Biochemist: The target is a DUF4180 domain-containing protein from Betaproteobacteria.

Target sequence: MQQTGLIECRAGVQRLEQALELVALCGEHDAPRLLLLEDALPADFFELSSRFAGEFIQKLVNYRIAVAGVFADGNAHGERFGEYLREARHGRQFRAFDEREAALTWLAAQH

Starting minibinder: SISFGSPLISRFIRILIREFRREIARGGEEIRISEENRGEVERLAEEIIRTESEEQIEELIKIFRLMSPGKVSEQLLELAEYLREVIRERDRRQ

Predicted starting complex, target first:
Amino acid sequence: MQQTGLIECRAGVQRLEQALELVALCGEHDAPRLLLLEDALPADFFELSSRFAGEFIQKLVNYRIAVAGVFADGNAHGERFGEYLREARHGRQFRAFDEREAALTWLAAQH
Amino acid sequence: SISFGSPLISRFIRILIREFRREIARGGEEIRISEENRGEVERLAEEIIRTESEEQIEELIKIFRLMSPGKVSEQLLELAEYLREVIRERDRRQ
Repeated sequence: MQQTGLIECRAGVQRLEQALELVALCGEHDAPRLLLLEDALPADFFELSSRFAGEFIQKLVNYRIAVAGVFADGNAHGERFGEYLREARHGRQFRAFDEREAALTWLAAQH
Repeated sequence: SISFGSPLISRFIRILIREFRREIARGGEEIRISEENRGEVERLAEEIIRTESEEQIEELIKIFRLMSPGKVSEQLLELAEYLREVIRERDRRQ
């Protein structure tokens, strides 16, 4: 259960259709595990009324990619997003973390 | 409460990509499905043809086109285009 087979997304998400680019990248590298860093995500991700976060994450998990997101300050993006993150801390396909090491540990345990 | 998309297509993709990469790592030139996976791949393909929409196959084709060009992506695209044609014929007969 090493960290092999993992893609780390550190930057560059701007459009919803880029979820399919990540699906292709994960498939290409036989990497069913994805780490999403906060700085990679666009403003719409943090605005729940845009539906970006829900649709982006759903596409990834539909293709059976385990997804961990790292958000250092869960309150930094407003109360609604903070509530979303609190729920996501218990997610099974997508899970939110406040530290990178915890996210990597969880991803390594996913099958 | 997030619904999952097509579990049939997702499992199909993962098996095929793993088998294709295994063959390339062995120096193989053609896609070869291992004996242990052949039955499941055939069953999944048959169920996909019976139950999936053309729209879902178009998304599969988009994913394969986003992969790096090469023997793996070309063979996957040929398979996906075959599935699309079979499904189109299914829909014409309805």

Structural biologist: Every structure and effect we discuss is predicted, and none rests on a binding measurement.

Biochemist: What does I17N do in the first trial?

Structural biologist: It is expected to hurt. Ile17, in the binder's first helix, lies against target Gly27, and with asparagine the binder cannot be placed reliably. A nonpolar side chain probably covers the surface around that glycine better. The starting design remains our baseline.

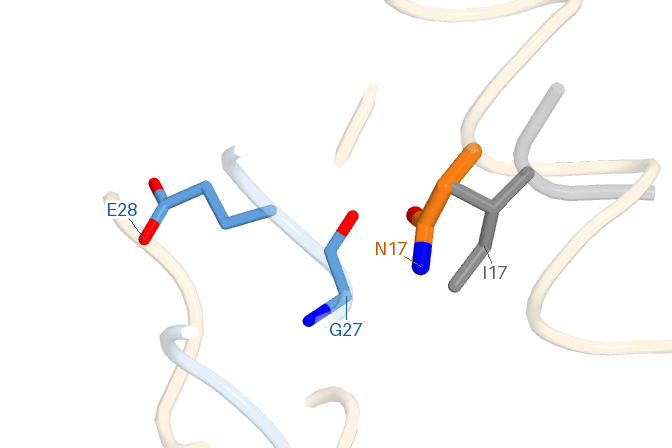
I17N near target Gly27 and Glu28, with the old side chain gray, the new one orange and target residues blue. Throughout, dashed lines are the polar contacts of just the one model drawn; the description keeps to bonds found in a majority of the models.

Biochemist: And S6E?

Structural biologist: The modelled interface improves, making this the baseline. The binder's loop residue Ser6 only grazes target Asn62, whereas glutamate reaches target Arg64 and forms a salt bridge, a plausible source of the gain. Binder Arg14 also meets that arginine, and binder Phe20 meets target Glu28.

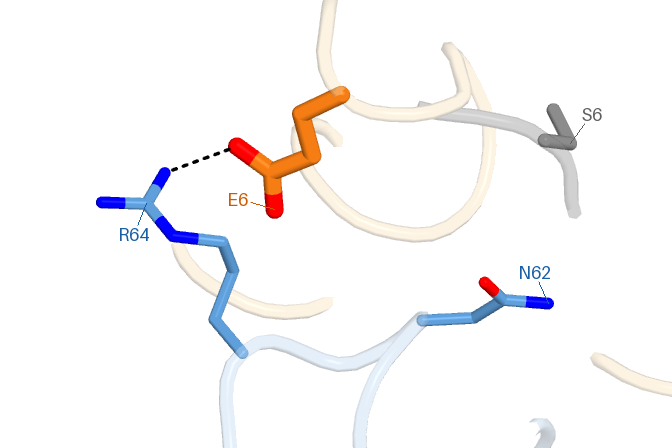
S6E near target Asn62 and Arg64, with the old binder overlaid on the new pose.

Biochemist: What about I17K with S68H?

Structural biologist: Predicted binding is greatly reduced. Binder Lys17 still touches target Gly27, but puts a charge where a nonpolar group was. Binder His68, in a loop, keeps the backbone hydrogen bond to target Glu28 but loses the one from serine's hydroxyl. Either mutation could be responsible.

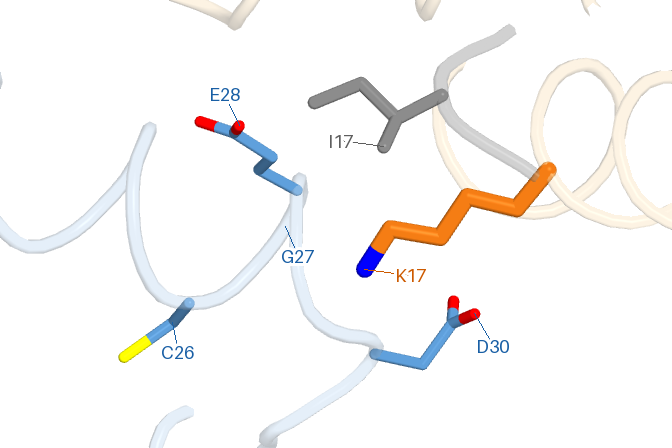
I17K beside target Cys26, Gly27, Glu28 and Asp30.

Biochemist: How do S10L and R21Y fare together?

Structural biologist: They are predicted to destabilize the complex severely. In the binder's first helix, Leu10 loses serine's hydrogen bond to the backbone of target Asn62. Binder Tyr21 bonds to the target backbone at Glu28 instead of Gly27, and gives up arginine's salt bridge with target Asp30. The two effects cannot be separated.

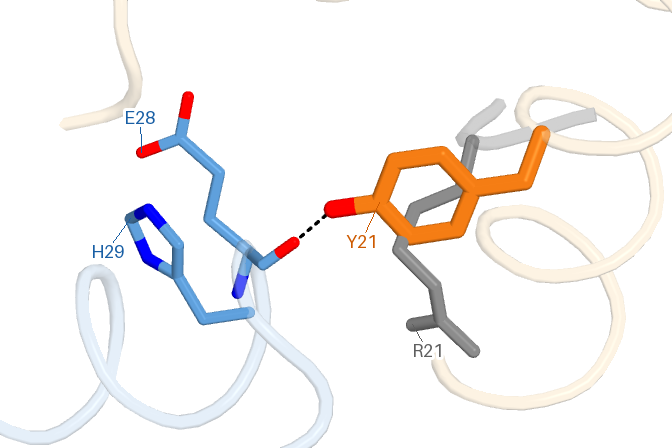
R21Y near target Glu28 and His29, with the old binder overlaid on the new pose.

Biochemist: What happens with K62E?

Structural biologist: It is expected to enhance affinity and joins the baseline. Lysine and glutamate at this position in the binder's third helix both rest against target Leu20. No new salt bridge appears, so the contacts leave the gain unexplained.

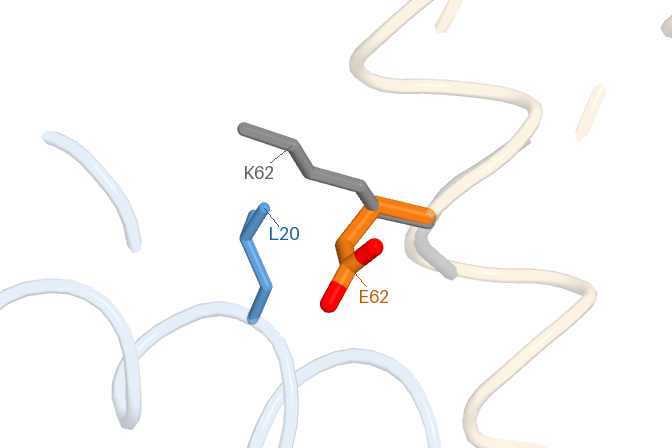
K62E beside target Leu20.

Biochemist: And F20Y?

Structural biologist: Predicted binding is essentially unchanged, so the baseline keeps phenylalanine. Both rings, on the binder's first helix, lean on target Glu28, and tyrosine adds a hydrogen bond to it. That bond may only repay the cost of taking water away from the two groups.

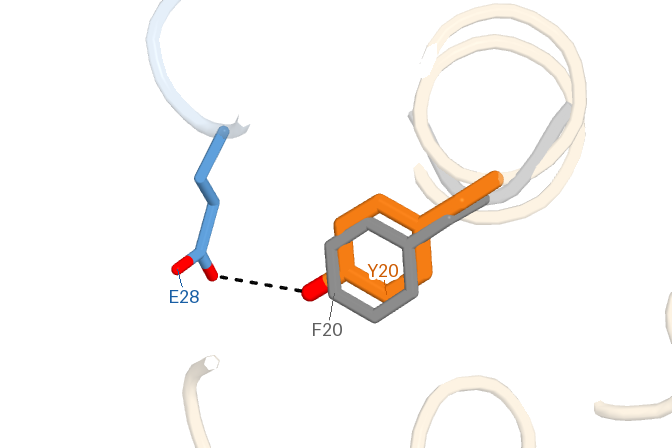
F20Y beside target Glu28.

Biochemist: What if F20Y comes with L66N?

Structural biologist: The pair is expected to help, and both are carried forward. Binder Tyr20 again bonds to target Glu28. In the binder's third helix, Asn66 keeps leucine's contact with target Glu21 but loses target Leu20. Since F20Y alone is neutral, L66N seems to make the difference here, though the contacts do not show why.

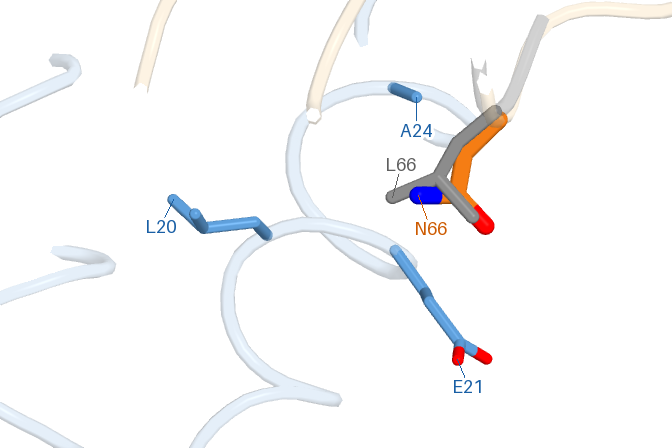
L66N near target Leu20, Glu21 and Ala24.

Biochemist: What does E52A do?

Structural biologist: Predicted binding stays about the same, and the mutation is not kept. Neither side chain at this binder loop position makes lasting contact with the target, which fits the result.

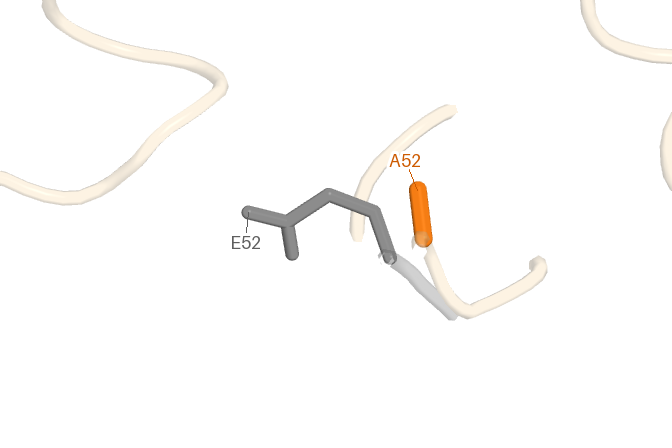
E52A, with no target residue close enough to draw.

Biochemist: And E59K?

Structural biologist: It is expected to reduce affinity sharply. Binder Glu59, in the third helix, touches target Leu20, forms a salt bridge with target Lys59 and hydrogen-bonds to target Tyr63. The variant has no dependable bound arrangement, plausibly because two positive charges would face each other.

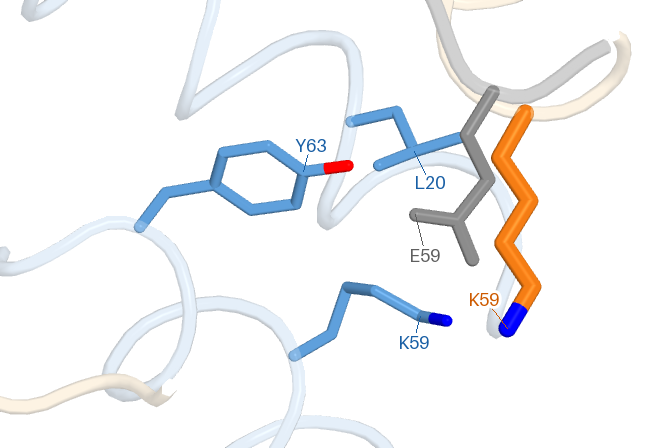
E59K overlaid on the earlier pose, near target Leu20, Lys59 and Tyr63.

Biochemist: How does S68L fare?

Structural biologist: The modelled interface deteriorates badly. Binder Ser68 holds target Glu28 through both its backbone and its hydroxyl. With leucine, the binder's position becomes uncertain. As with histidine earlier, a bulkier side chain probably cannot reproduce that double grip.

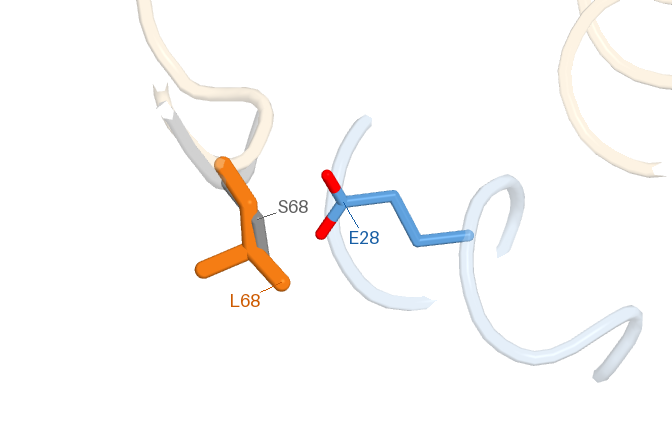
S68L beside target Glu28.

Biochemist: What about I17L with M67H?

Structural biologist: They are expected to hurt considerably. In the baseline, binder Ile17 covers target Gly27, while the binder's loop residue Met67 only brushes target Ala24 and Glu28. No convincing complex emerges for the variant. Isoleucine's shape may matter as well as its nonpolar character, but the histidine could also be responsible.

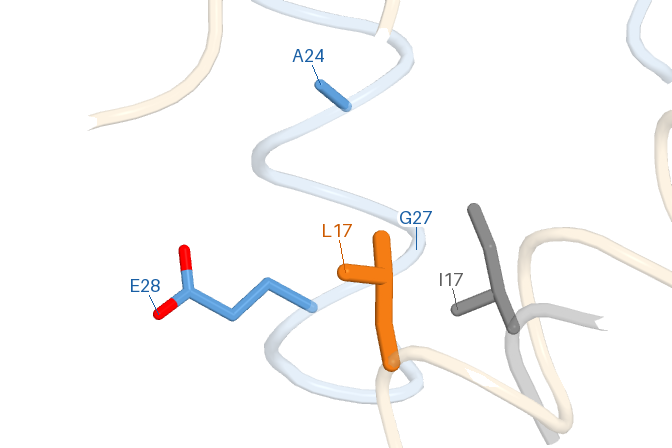
I17L near target Ala24, Gly27 and Glu28.

Biochemist: And F4L with I13A?

Structural biologist: Predicted binding is improved, and both enter the baseline. Binder loop position 4 has no persistent target contact either way. In the first helix, alanine largely gives up isoleucine's contact with target Tyr63, while binder Pro7 now meets target Asn62. A smaller side chain might let the binder settle differently, but neither mutation is tested alone.

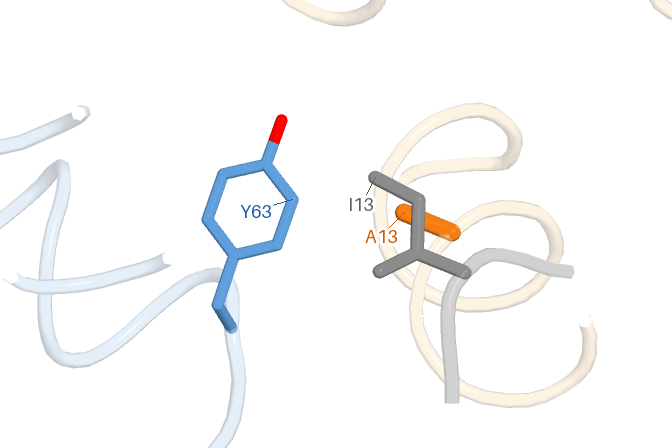
I13A beside target Tyr63.

Biochemist: What comes of I9L with Y20G?

Structural biologist: They are predicted to destabilize the complex greatly. Binder position 9, in the first helix, skims target Tyr63 before and after. Binder Gly20 loses both the ring contact and the hydrogen bond with target Glu28, and may also loosen the helix. That makes Y20G the likelier cause, though this trial does not isolate it.

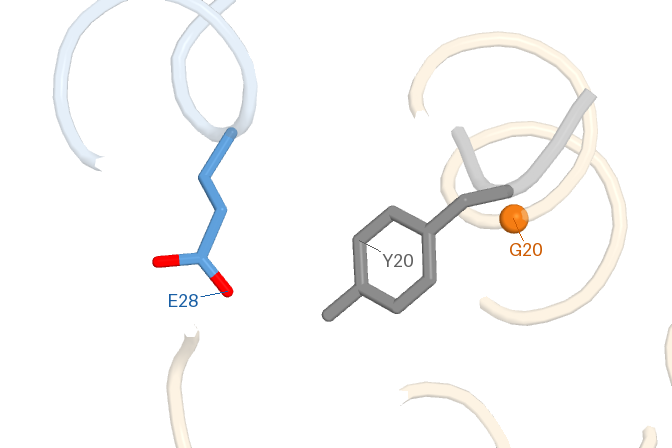
Y20G beside target Glu28.

Biochemist: And N66L?

Structural biologist: It is expected to enhance affinity, giving a new baseline. Binder Leu66 regains target Leu20 while keeping target Glu21, and binder Arg14 picks up target Tyr63. Pairing two leucines is chemically reasonable, yet the opposite swap is favored before F4L and I13A are present. The preference here may therefore depend on the rest of the binder.

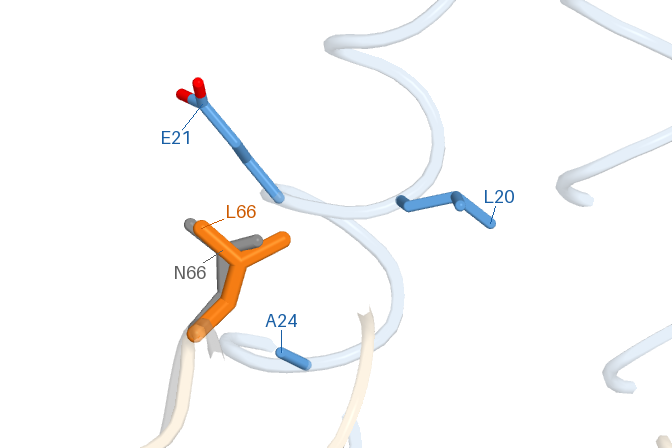
N66L near target Leu20, Glu21 and Ala24.

Biochemist: What does R21E do?

Structural biologist: Predicted binding is drastically reduced. Binder Arg21 bonds to the backbone of target Gly27, lies along target Glu28 and forms a salt bridge with target Asp30. Glutamate would presumably be repelled by those two acids, and the variant finds no trustworthy placement.

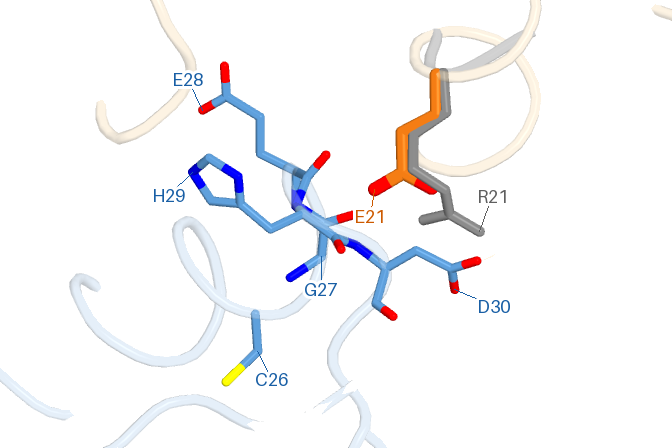
R21E overlaid on the earlier pose, near target Gly27, Glu28 and Asp30.

Biochemist: What if E6K accompanies R21E?

Structural biologist: The modelled interface deteriorates severely, leaving the binding mode unresolved. Binder Glu6 only grazes target Asn62 and Arg64 in this baseline, though lysine there might repel the arginine. R21E alone already causes a large loss, so we learn little about E6K.

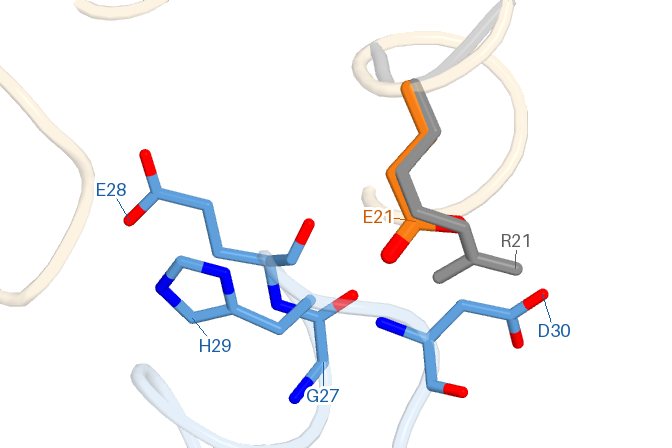
R21E in the double variant, overlaid on the earlier pose near target Gly27, Glu28 and Asp30.

Biochemist: How about S10N with R21M?

Structural biologist: They are expected to reduce affinity greatly. Binder Ser10 sits against target Tyr63 in the baseline, but the variant's contacts cannot be assigned with confidence. Methionine keeps much of arginine's length without its charge, so losing the bridge to target Asp30 is a plausible cause. S10N may contribute too.

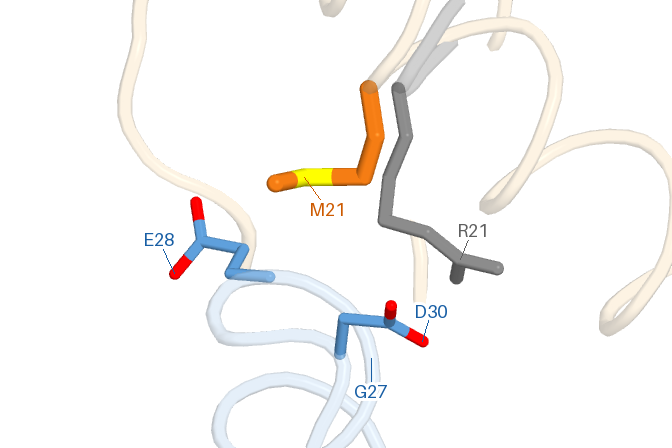
R21M near target Gly27, Glu28 and Asp30.

Biochemist: And E59L with M67L?

Structural biologist: The pair is expected to hurt badly, and no reliable complex is predicted. Leucine cannot make binder Glu59's salt bridge to target Lys59 or its hydrogen bond to target Tyr63. Binder Met67 has only marginal contacts, so suspicion falls on E59L, without proof.

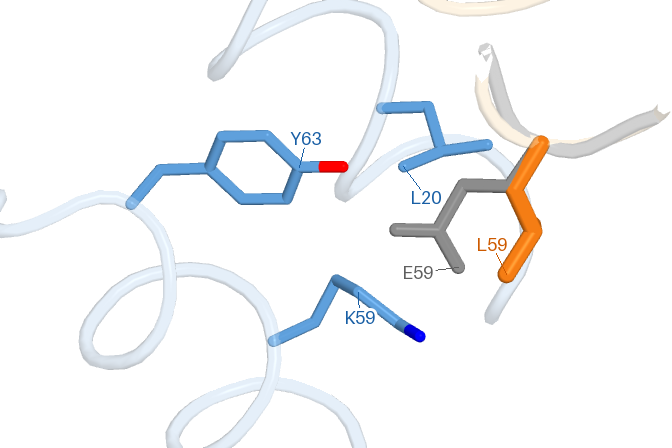
E59L overlaid on the earlier pose, near target Leu20, Lys59 and Tyr63.

Biochemist: Which design comes out best overall?

Structural biologist: The one carrying F4L, S6E, I13A, F20Y and K62E, with Leu66 restored. Its predicted binding is much improved over the start, and its interface is modelled with confidence.

Its sequence: SISLGEPLISRFARILIREYRREIARGGEEIRISEENRGEVERLAEEIIRTESEEQIEELIEIFRLMSPGKVSEQLLELAEYLREVIRERDRRQ

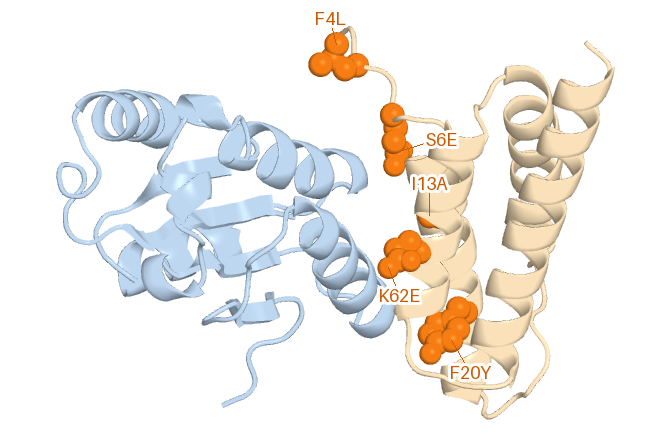
The final complex, with the target pale blue, the binder pale orange and side chains that differ from the start as orange spheres.

Biochemist: So what does this target want from a binder?

Structural biologist: The predictions favor polar anchors around a nonpolar patch. The binder's anchors are positive Arg21 facing target Asp30, negative Glu59 facing target Lys59 and Tyr63, and small Ser68 hydrogen-bonding to target Glu28. An aromatic ring at binder position 20 covers that same glutamate.

For packing, they favor binder Ile17 over target Gly27. Binder Ile63, never varied, lies against target Leu20, Val23, Ala24 and Tyr63, with binder Glu62 and Leu66 also meeting target Leu20. Glutamate is favored at binder position 6, although its salt bridge does not persist, and the choice at position 66 appears to depend on context.

On the binder, the predictions argue against reversing the charge at 21 or 59, or putting leucine at 68 or asparagine at 17. Neutral replacements at 21 or 59, larger residues at 10, lysine or leucine at 17 and glycine at 20 also look risky, though that evidence comes only from paired mutations.